Student: Which surface of the target does this binder cover? The target is an XRE family transcriptional regulator from Mycobacteriaceae, possibly just one domain of it, and the binder is a nanobody.
Target sequence: MTVSTEINSGWVPSDSLANRLVLVRLDRKLTQRGAAEQCGITFGEWQGMELGRATRRVDVKVRQIAMALGVDRDWLMWGGPLAPEDDGGPSTAAATSDKSS
Starting nanobody: QVQLVESGGGLVRTGGSLRLSCAASGSISGEIVTKWYRQAPGLQREWIATIYTNFPTRYASSVEGRFTGSRENEETVYLYLNNLEPEDTAVYYCEVWLADTETTYWGQGTQVTVSS

Modelled complex:
Amino acid sequence: MTVSTEINSGWVPSDSLANRLVLVRLDRKLTQRGAAEQCGITFGEWQGMELGRATRRVDVKVRQIAMALGVDRDWLMWGGPLAPEDDGGPSTAAATSDKSS
Amino acid sequence: QVQLVESGGGLVRTGGSLRLSCAASGSISGEIVTKWYRQAPGLQREWIATIYTNFPTRYASSVEGRFTGSRENEETVYLYLNNLEPEDTAVYYCEVWLADTETTYWGQGTQVTVSS
């Protein structure tokens, strides 16, 4: 099974909740345990979400994560095309990626 | 203790290319996130790229398509700068975050100068 499209270069991971969680966590410089603690989610459940396991009340979990990590809830939940570099329209995750702490 | 050494900067003409490297002084492992930034005189530091262990590199829109990041191994990443323009003139910095120690390190920077 191939995951890459030949439109441009390089491998692109699937646009799944699991993969979006990995990206957000790493951009925020968090271990899985650190992300779980910051979001109020158990470590085991966080790991399960990153592995693509079924998650009870996933909409509630996504809201908690989006609020805690400062990312757009709809993008985190559903993914899809983002316009991080173009216009004046609402930007998601990328605009908040470098919060100082 | 980990120290980072950036290298590969220099003077190049418009349209030219350079390869920057960021190398850690000691053995590191685990989840490692390397970010490249640049800072031109009088401007704020600008994020350019994030290089992961197991994900494709992400780029700022200002450099996407021209710059390519890659990881050689846990200790070393590269940033290939292609089709350089005078606006790319800056000091380029790498930042490495290590999950195992939850610690961030910065290099001292390498100068890139693009002449007309």
């Amino acid at each position: 099974m191939t995951v890459s499209t030949e439109i441009n270069s390089g491998w692109v991971p699937s646009d799944s909740l699991a993969n979006r969680l990995v990206l957000v966590r790493l951009d925020r410089k968090l271990t899985q345990r650190g992300a779980a603690e910051q979001c109020g989610i158990t470590f085991g459940e966080w790991q399960g979400m990153e592995l693509g396991r079924a998650t009870r009340r996933v909409d509630v979990k996504v809201r908690q994560i989006a609020m805690a990590l400062g990312v757009d809830r709809d993008w985190l939940m559903w993914g899809g095309p983002l316009a991080p570099e173009d216009d004046g329209g609402p930007s998601t995750a990328a605009a908040t990626s470098d919060k100082s702490s | 203790q980990v120290q980072l050494v950036e290298s590969g900067g220099g003077l190049v003409r418009t349209g030219g290319s350079l390869r920057l490297s960021c190398a850690a002084s000691g053995s590191i492992s685990g989840e490692i996130v390397t970010k490249w930034y640049r800072q031109a005189p009088g401007l704020q530091r600008e994020w350019i790229a994030t290089i992961y262990t197991n994900f494709p590199t992400r780029y700022a829109s200002s450099v996407e398509g021209r710059f390519t990041g890659s990881r050689e191994n846990e200790e070393t990443v590269y940033l290939y700068l292609n089709n350089l323009e005078p606006e790319d003139t800056a000091v380029y910095y790498c930042e490495v975050w290590l999950a195992d120690t939850e610690t961030t390190y910065w290099g001292q920077g390498t100068q890139v100068t693009v002449s007309s």

Tutor: It covers a helical stretch, N19 through D27, with the loops around it: W11, V12 and P13 on one side, K29, L30 and T31 on the other, and E85 and D87 further along. The surface mixes greasy residues (V22, L23, L26) with charged ones (R25, D27, K29). Residues are numbered straight along each chain, not by an antibody scheme.

Student: And how does the starting nanobody meet it?

Tutor: Through all three binding loops. In CDR1, E31 forms a salt bridge with the target's R25, V33 rests on L26, and K35 hydrogen-bonds to the backbone of D27. In CDR2, Y52 lies on L23 and L26 and hydrogen-bonds to D27, F55 fills the space by P13, N19 and V22, P56 covers W11 to P13, and R58 pairs with D27. In CDR3, E95 pairs with K29, W97 covers K29 and L30, and E102 sits against T31. All of this is computed: models generated the complexes, and the effects on binding were predicted by scoring those interfaces, not measured.

Student: The first step is Y52→N/F55→L, both in CDR2. Is this variant a poorer binder of the target than the running best, which is still the starting design?

Tutor: Yes, a much poorer binder, by prediction, so the starting design stays. Y52 covers L23 and L26, and F55 covers P13, N19 and V22. The model finds no reliable placement for the variant, so there are no new contacts to read. Both replacements remove an aromatic ring from a greasy patch, which may be the reason, but the pair can't be split.

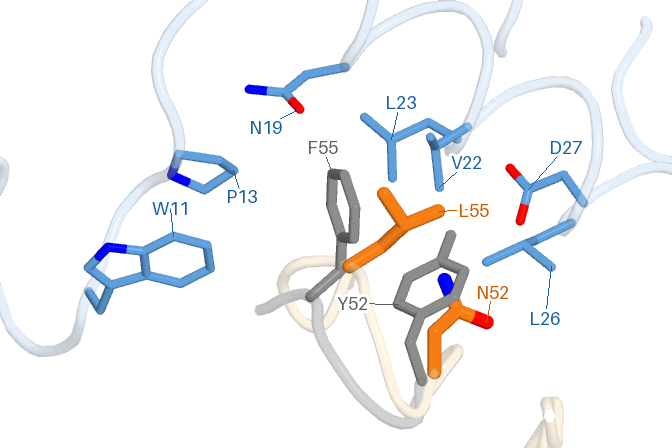
Y52→N/F55→L laid onto the earlier pose, near W11, P13, N19, V22, L23, L26 and D27; old side chains are gray, new ones orange and target residues blue. In every panel, a dashed line is a polar contact in that particular model; the description keeps to bonds found in a majority of the models.

Student: Next is W97→Q in CDR3. What verdict would you give it for binding the target?

Tutor: Unfavourable; predicted binding drops sharply, and the replacement is dropped. W97 lies across the target's K29 and L30. With glutamine there, the modelled complex is no longer settled. Glutamine is smaller, polar and has no ring, so it probably covers L30 poorly.

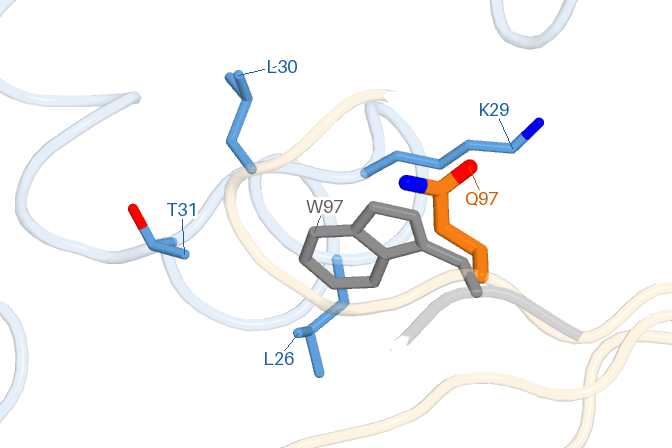
W97→Q laid onto the earlier pose, with target residues L26, K29, L30 and T31.

Student: T104→D, also in CDR3, puts a negative charge near the target's K29. Is it an upgrade over the running best for binding?

Tutor: No, it's a predicted downgrade, and T104 stays. The threonine only grazes K29, so little contact was at stake. An acid near a lysine sounds attractive, yet the variant has no dependable pose, and the contacts don't explain why.

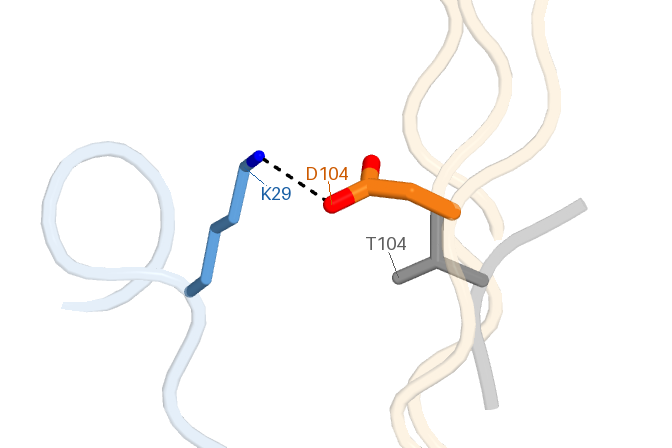
T104→D beside the target's K29.

Student: Now W97→E/E102→Y. Does this variant bind the target more tightly than the running best does?

Tutor: No, far less tightly, according to the prediction, and neither replacement is kept. W97 covers K29 and L30, while E102 rests on T31; the variant's own contacts can't be read with confidence. Glutamate could suit K29 by charge but offers L30 no greasy surface, which may matter. Tyrosine at 102 changed too, so the blame can't be assigned.

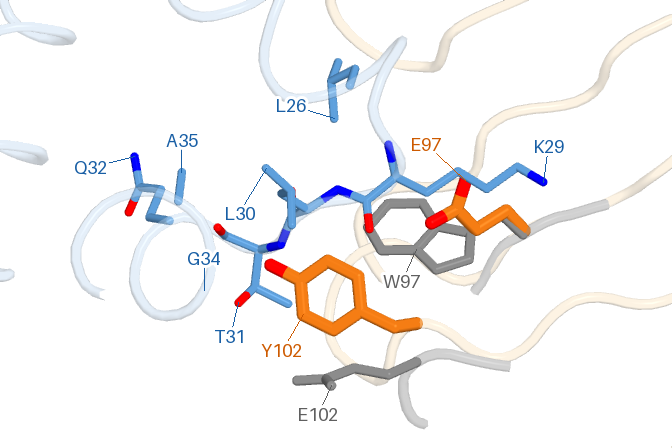
W97→E/E102→Y laid onto the earlier pose, around target residues K29, L30, T31 and Q32.

Student: The next step is A99→T/E102→D, both in CDR3. Would you expect it to destabilise the binder–target complex?

Tutor: Yes, the complex is likely destabilised, so the starting design remains the running best. A99 brushes T31, and E102 sits against that same residue. Neither new side chain has a trustworthy position. Threonine is bulkier than alanine, which could crowd the loop, but the shorter acid at 102 arrived with it.

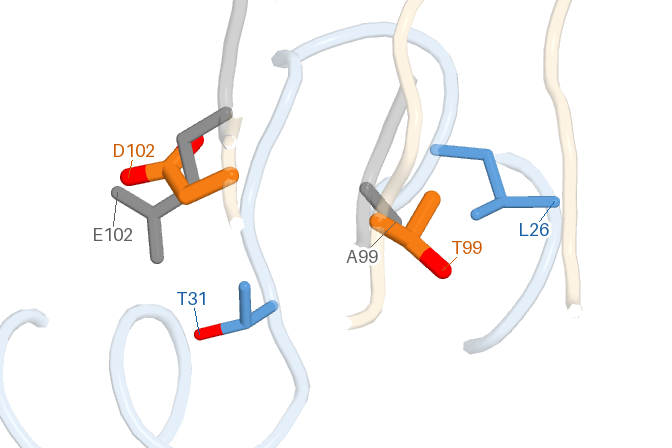
A99→T/E102→D, with target residues L26 and T31.

Student: Then F55→Y/E95→Q, one in CDR2 and one in CDR3. What's the binding outcome?

Tutor: A reduction, by prediction; both original residues stay. F55 sits against P13, N19 and V22, and E95 holds a salt bridge with K29. The variant's pose is too uncertain to show what replaces them. Glutamine has no charge to pair with the lysine, a likely cost, though tyrosine's added polarity could contribute as well.

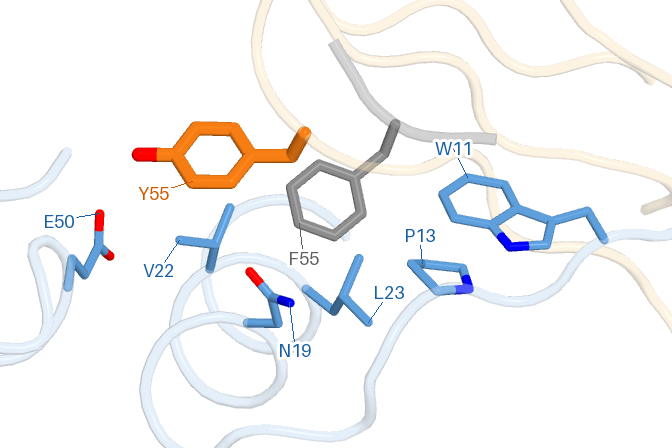
F55→Y from this step, near target residues W11, P13, N19, V22, L23 and E50.

Student: E102→D comes back, this time as E102→D/T104→S. Is this variant a poorer binder than the running best?

Tutor: No, it is predicted to be a better binder, and both replacements are carried forward. Their own contacts hardly change: D102 still rests on T31, and S104 still grazes K29. The pose shifts, though, and other residues gain: K35 now forms a salt bridge with D27 and lies against K29, which E95 also covers. Two shorter side chains may let CDR3 settle differently, but the step doesn't say which one matters.

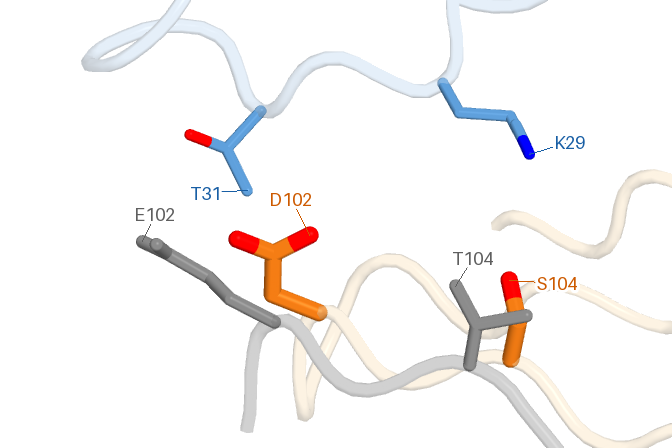
E102→D/T104→S, with target residues K29 and T31.

Student: From that new running best, E31→Q/D102→E changes CDR1 and returns 102 to glutamate. What verdict would you give it?

Tutor: Unfavourable; predicted binding falls a long way, and D102 and E31 stay. E31 pairs with the target's R25 and touches L26, while D102 rests on T31. The variant has no clear pose. Glutamine keeps much of glutamate's size but not its charge, so losing the attraction to R25 is a plausible reason. The change at 102 may share in it.

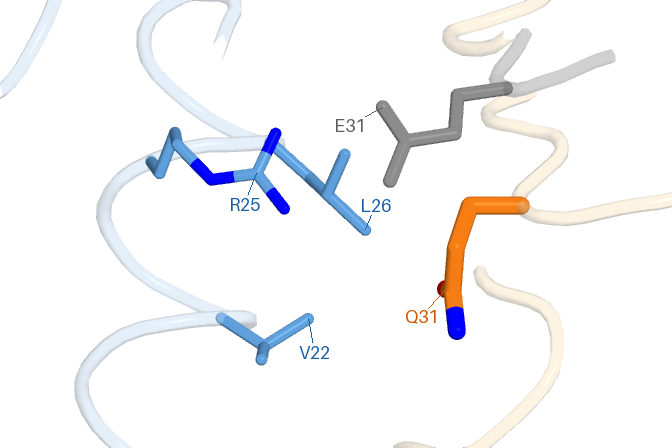
E31→Q from this step, near target residues V22, R25 and L26.

Student: F55→S is a single replacement in CDR2. Is it an upgrade over the running best for binding?

Tutor: No, it's a large downgrade in the predictions, and F55 is retained. In the running best, F55 covers P13, N19, V22 and also L23. Serine is small and polar, so it most likely leaves that greasy pocket unfilled. Nothing else changed, so this loss belongs to position 55 alone.

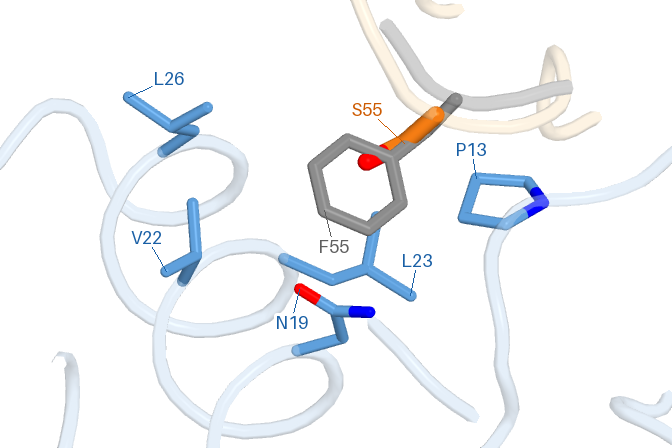
F55→S laid onto the earlier pose, among target residues P13, N19, V22, L23 and L26.

Student: What about F55→Y/R58→Q? Does the variant bind the target more tightly than the running best does?

Tutor: No, much less tightly, as modelled, so neither is adopted. F55 fills the same greasy patch as before, while R58 makes only light contact with L23, D27, P90 and S91. No firm contacts can be read for the variant. Glutamine gives up the positive charge near D27, which may hurt, but tyrosine at 55 came along with it.

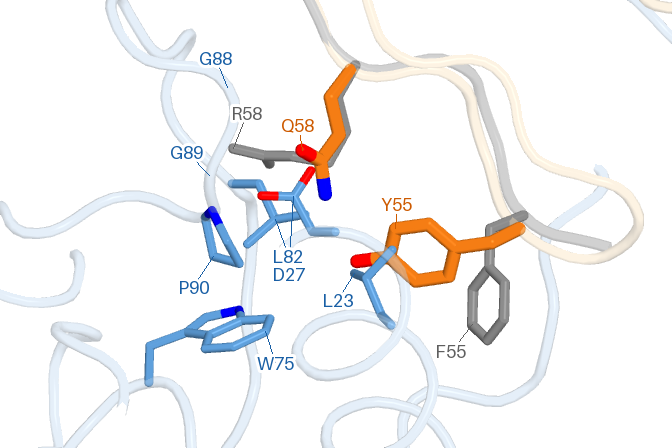
F55→Y/R58→Q laid onto the earlier pose, with target residues L23, D27, W75, L82 and P90.

Student: Y52→F/N54→R keeps a ring at 52 and adds a charge at 54. Would you expect it to destabilise the complex?

Tutor: No, the complex is likely stabilised, and both replacements join the running best. Y52's hydrogen bond to D27 goes, but F52 still covers L23 and L26 and now lies against D27 too. N54 only grazed P13, whereas R54 lies on W11. The pose shifts and R58 packs against D27, though it also comes near the like-charged R28. Arginine's longer reach probably helps, but the two replacements weren't separated.

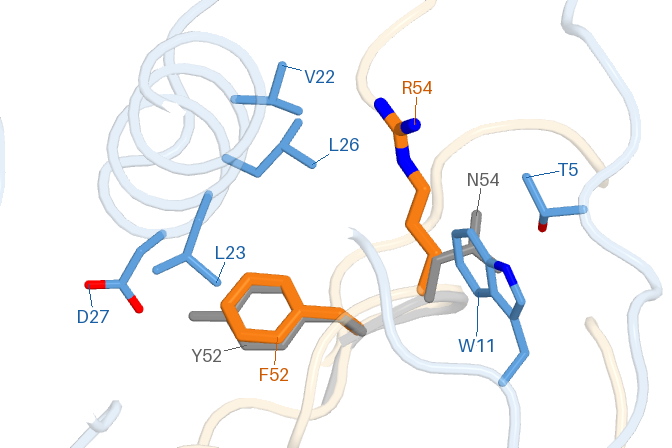
Y52→F/N54→R, with the old binder laid onto the new pose, near target residues W11, V22, L23, L26 and D27.

Student: E31→W puts a large ring in CDR1. What's its binding outcome?

Tutor: A large predicted reduction, so E31 stays. In this running best, E31 touches L26, and its salt bridge with R25 is no longer seen. Tryptophan might seem suited to a leucine, yet the model can't place the variant confidently. It is bulky and lacks the negative charge that suits a site near R25; either could be the reason.

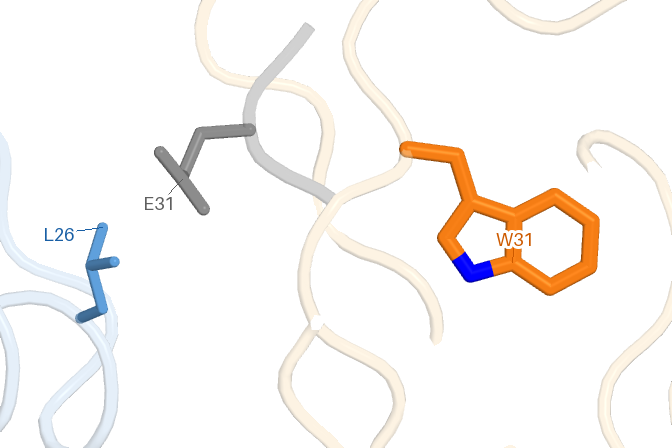
E31→W laid onto the earlier pose, beside the target's L26.

Student: Next comes G30→M/W97→L. Is this variant a poorer binder than the running best?

Tutor: Yes, a far poorer one by prediction, and both are rejected. Position 30 has no steady contact with the target before or after. W97 covers L26, K29 and L30, whereas L97 ends up in a different pose, lightly touching M67, A68, L69 and G70. Leucine is greasy but smaller and has no ring, so it may not hold the original site. Methionine's part remains unknown.

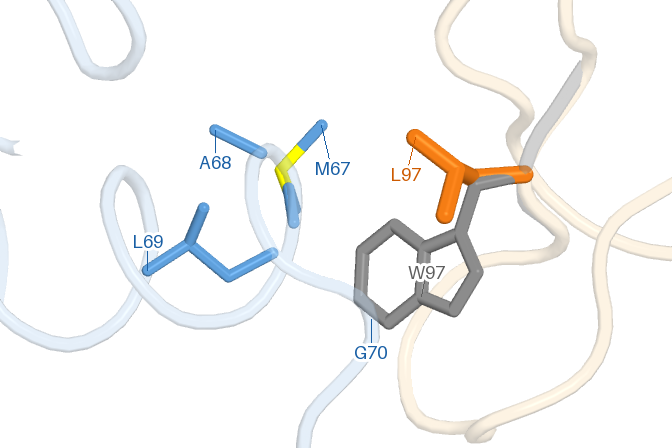
W97→L from this step, with the old binder laid onto the new pose, near target residues M67, A68, L69 and G70.

Student: And D102→Q, alone in CDR3? What verdict for binding?

Tutor: Unfavourable; binding is predicted to go down, and D102 stays. Q102 still rests on T31 as the aspartate did, though the pose shifts. The contacts don't explain the drop. Loss of the negative charge is one possibility.

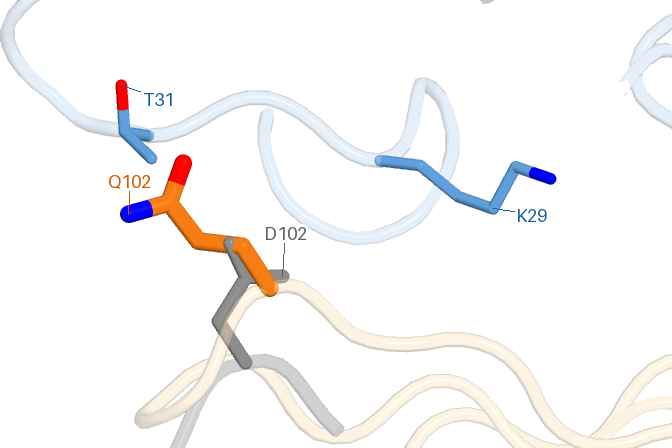
D102→Q, with target residues K29 and T31.

Student: A99→G trims CDR3. Is it an upgrade over the running best?

Tutor: Yes, it's a predicted upgrade, and G99 is carried forward. A99 grazed L26 and T31; G99 grazes only T31. The pose shifts, E31 regains its salt bridge with R25, and W97 gives up its contact with L26. Glycine has no side chain, so it may give the loop room to settle. As a lone replacement, it accounts for the whole gain.

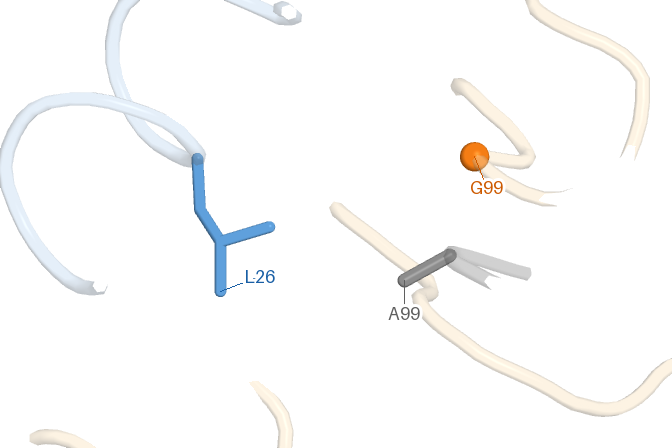
A99→G near the target's L26.

Student: E95→Q appears again, now by itself. Does the variant bind the target more tightly than the running best does?

Tutor: No, far less tightly, the model predicts, so E95 is kept. E95 lies against K29 and forms a salt bridge with it. The variant yields no reliable pose. Glutamine is similar in size but uncharged, so the lost attraction to K29 is the likeliest reason.

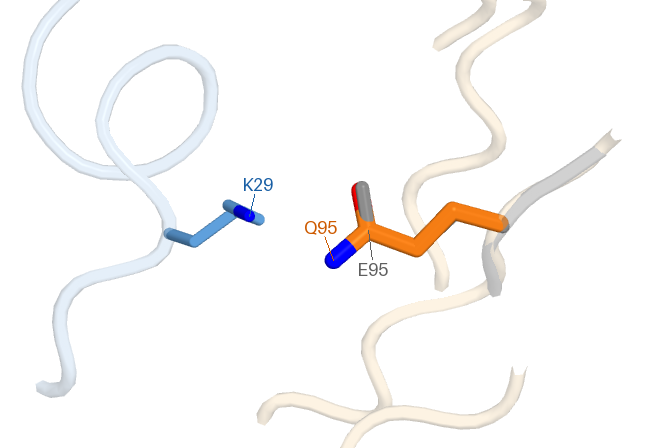
E95→Q laid onto the earlier pose, beside the target's K29.

Student: So which design is the overall best?

Tutor: The one carrying Y52→F, N54→R, A99→G, E102→D and T104→S. It is predicted to bind far better than the start, through a confidently modelled interface in which R54 also hydrogen-bonds to N19 and R58 again pairs with D27.
Final design: QVQLVESGGGLVRTGGSLRLSCAASGSISGEIVTKWYRQAPGLQREWIATIFTRFPTRYASSVEGRFTGSRENEETVYLYLNNLEPEDTAVYYCEVWLGDTDTSYWGQGTQVTVSS

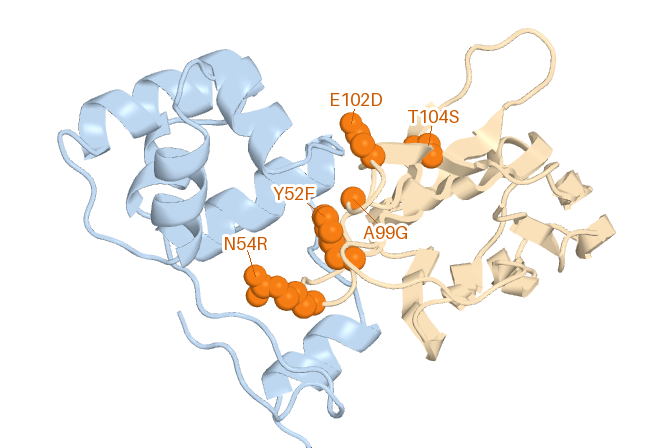
The whole final complex, with the target pale blue, the binder pale orange and the side chains that differ from the start shown as orange spheres.

Student: What does this target want from a binder, then?

Tutor: The predictions favor greasy rings over its greasy patches and charges matched to its charged residues. Phenylalanine at 55 suits P13, N19, V22 and L23; serine alone fails there, and leucine and tyrosine appear only in losing pairs. Tryptophan at 97 suits K29 and L30, and no substitute tried there holds up. At 52 a ring looks useful for L23 and L26, with arginine at 54 reaching W11, though that evidence comes from pairs.

For charge, keep glutamate at 95 for K29 and an acid at 31 for R25. Arginine at 58 and lysine at 35 both face D27, but 58 was tested only in a pair and 35 not at all. In CDR3, favor glycine at 99 and aspartate at 102, and avoid aspartate at 104, where serine is accepted alongside D102. Above all, avoid trading a ring for a small or polar side chain, or a paired charge for a neutral one.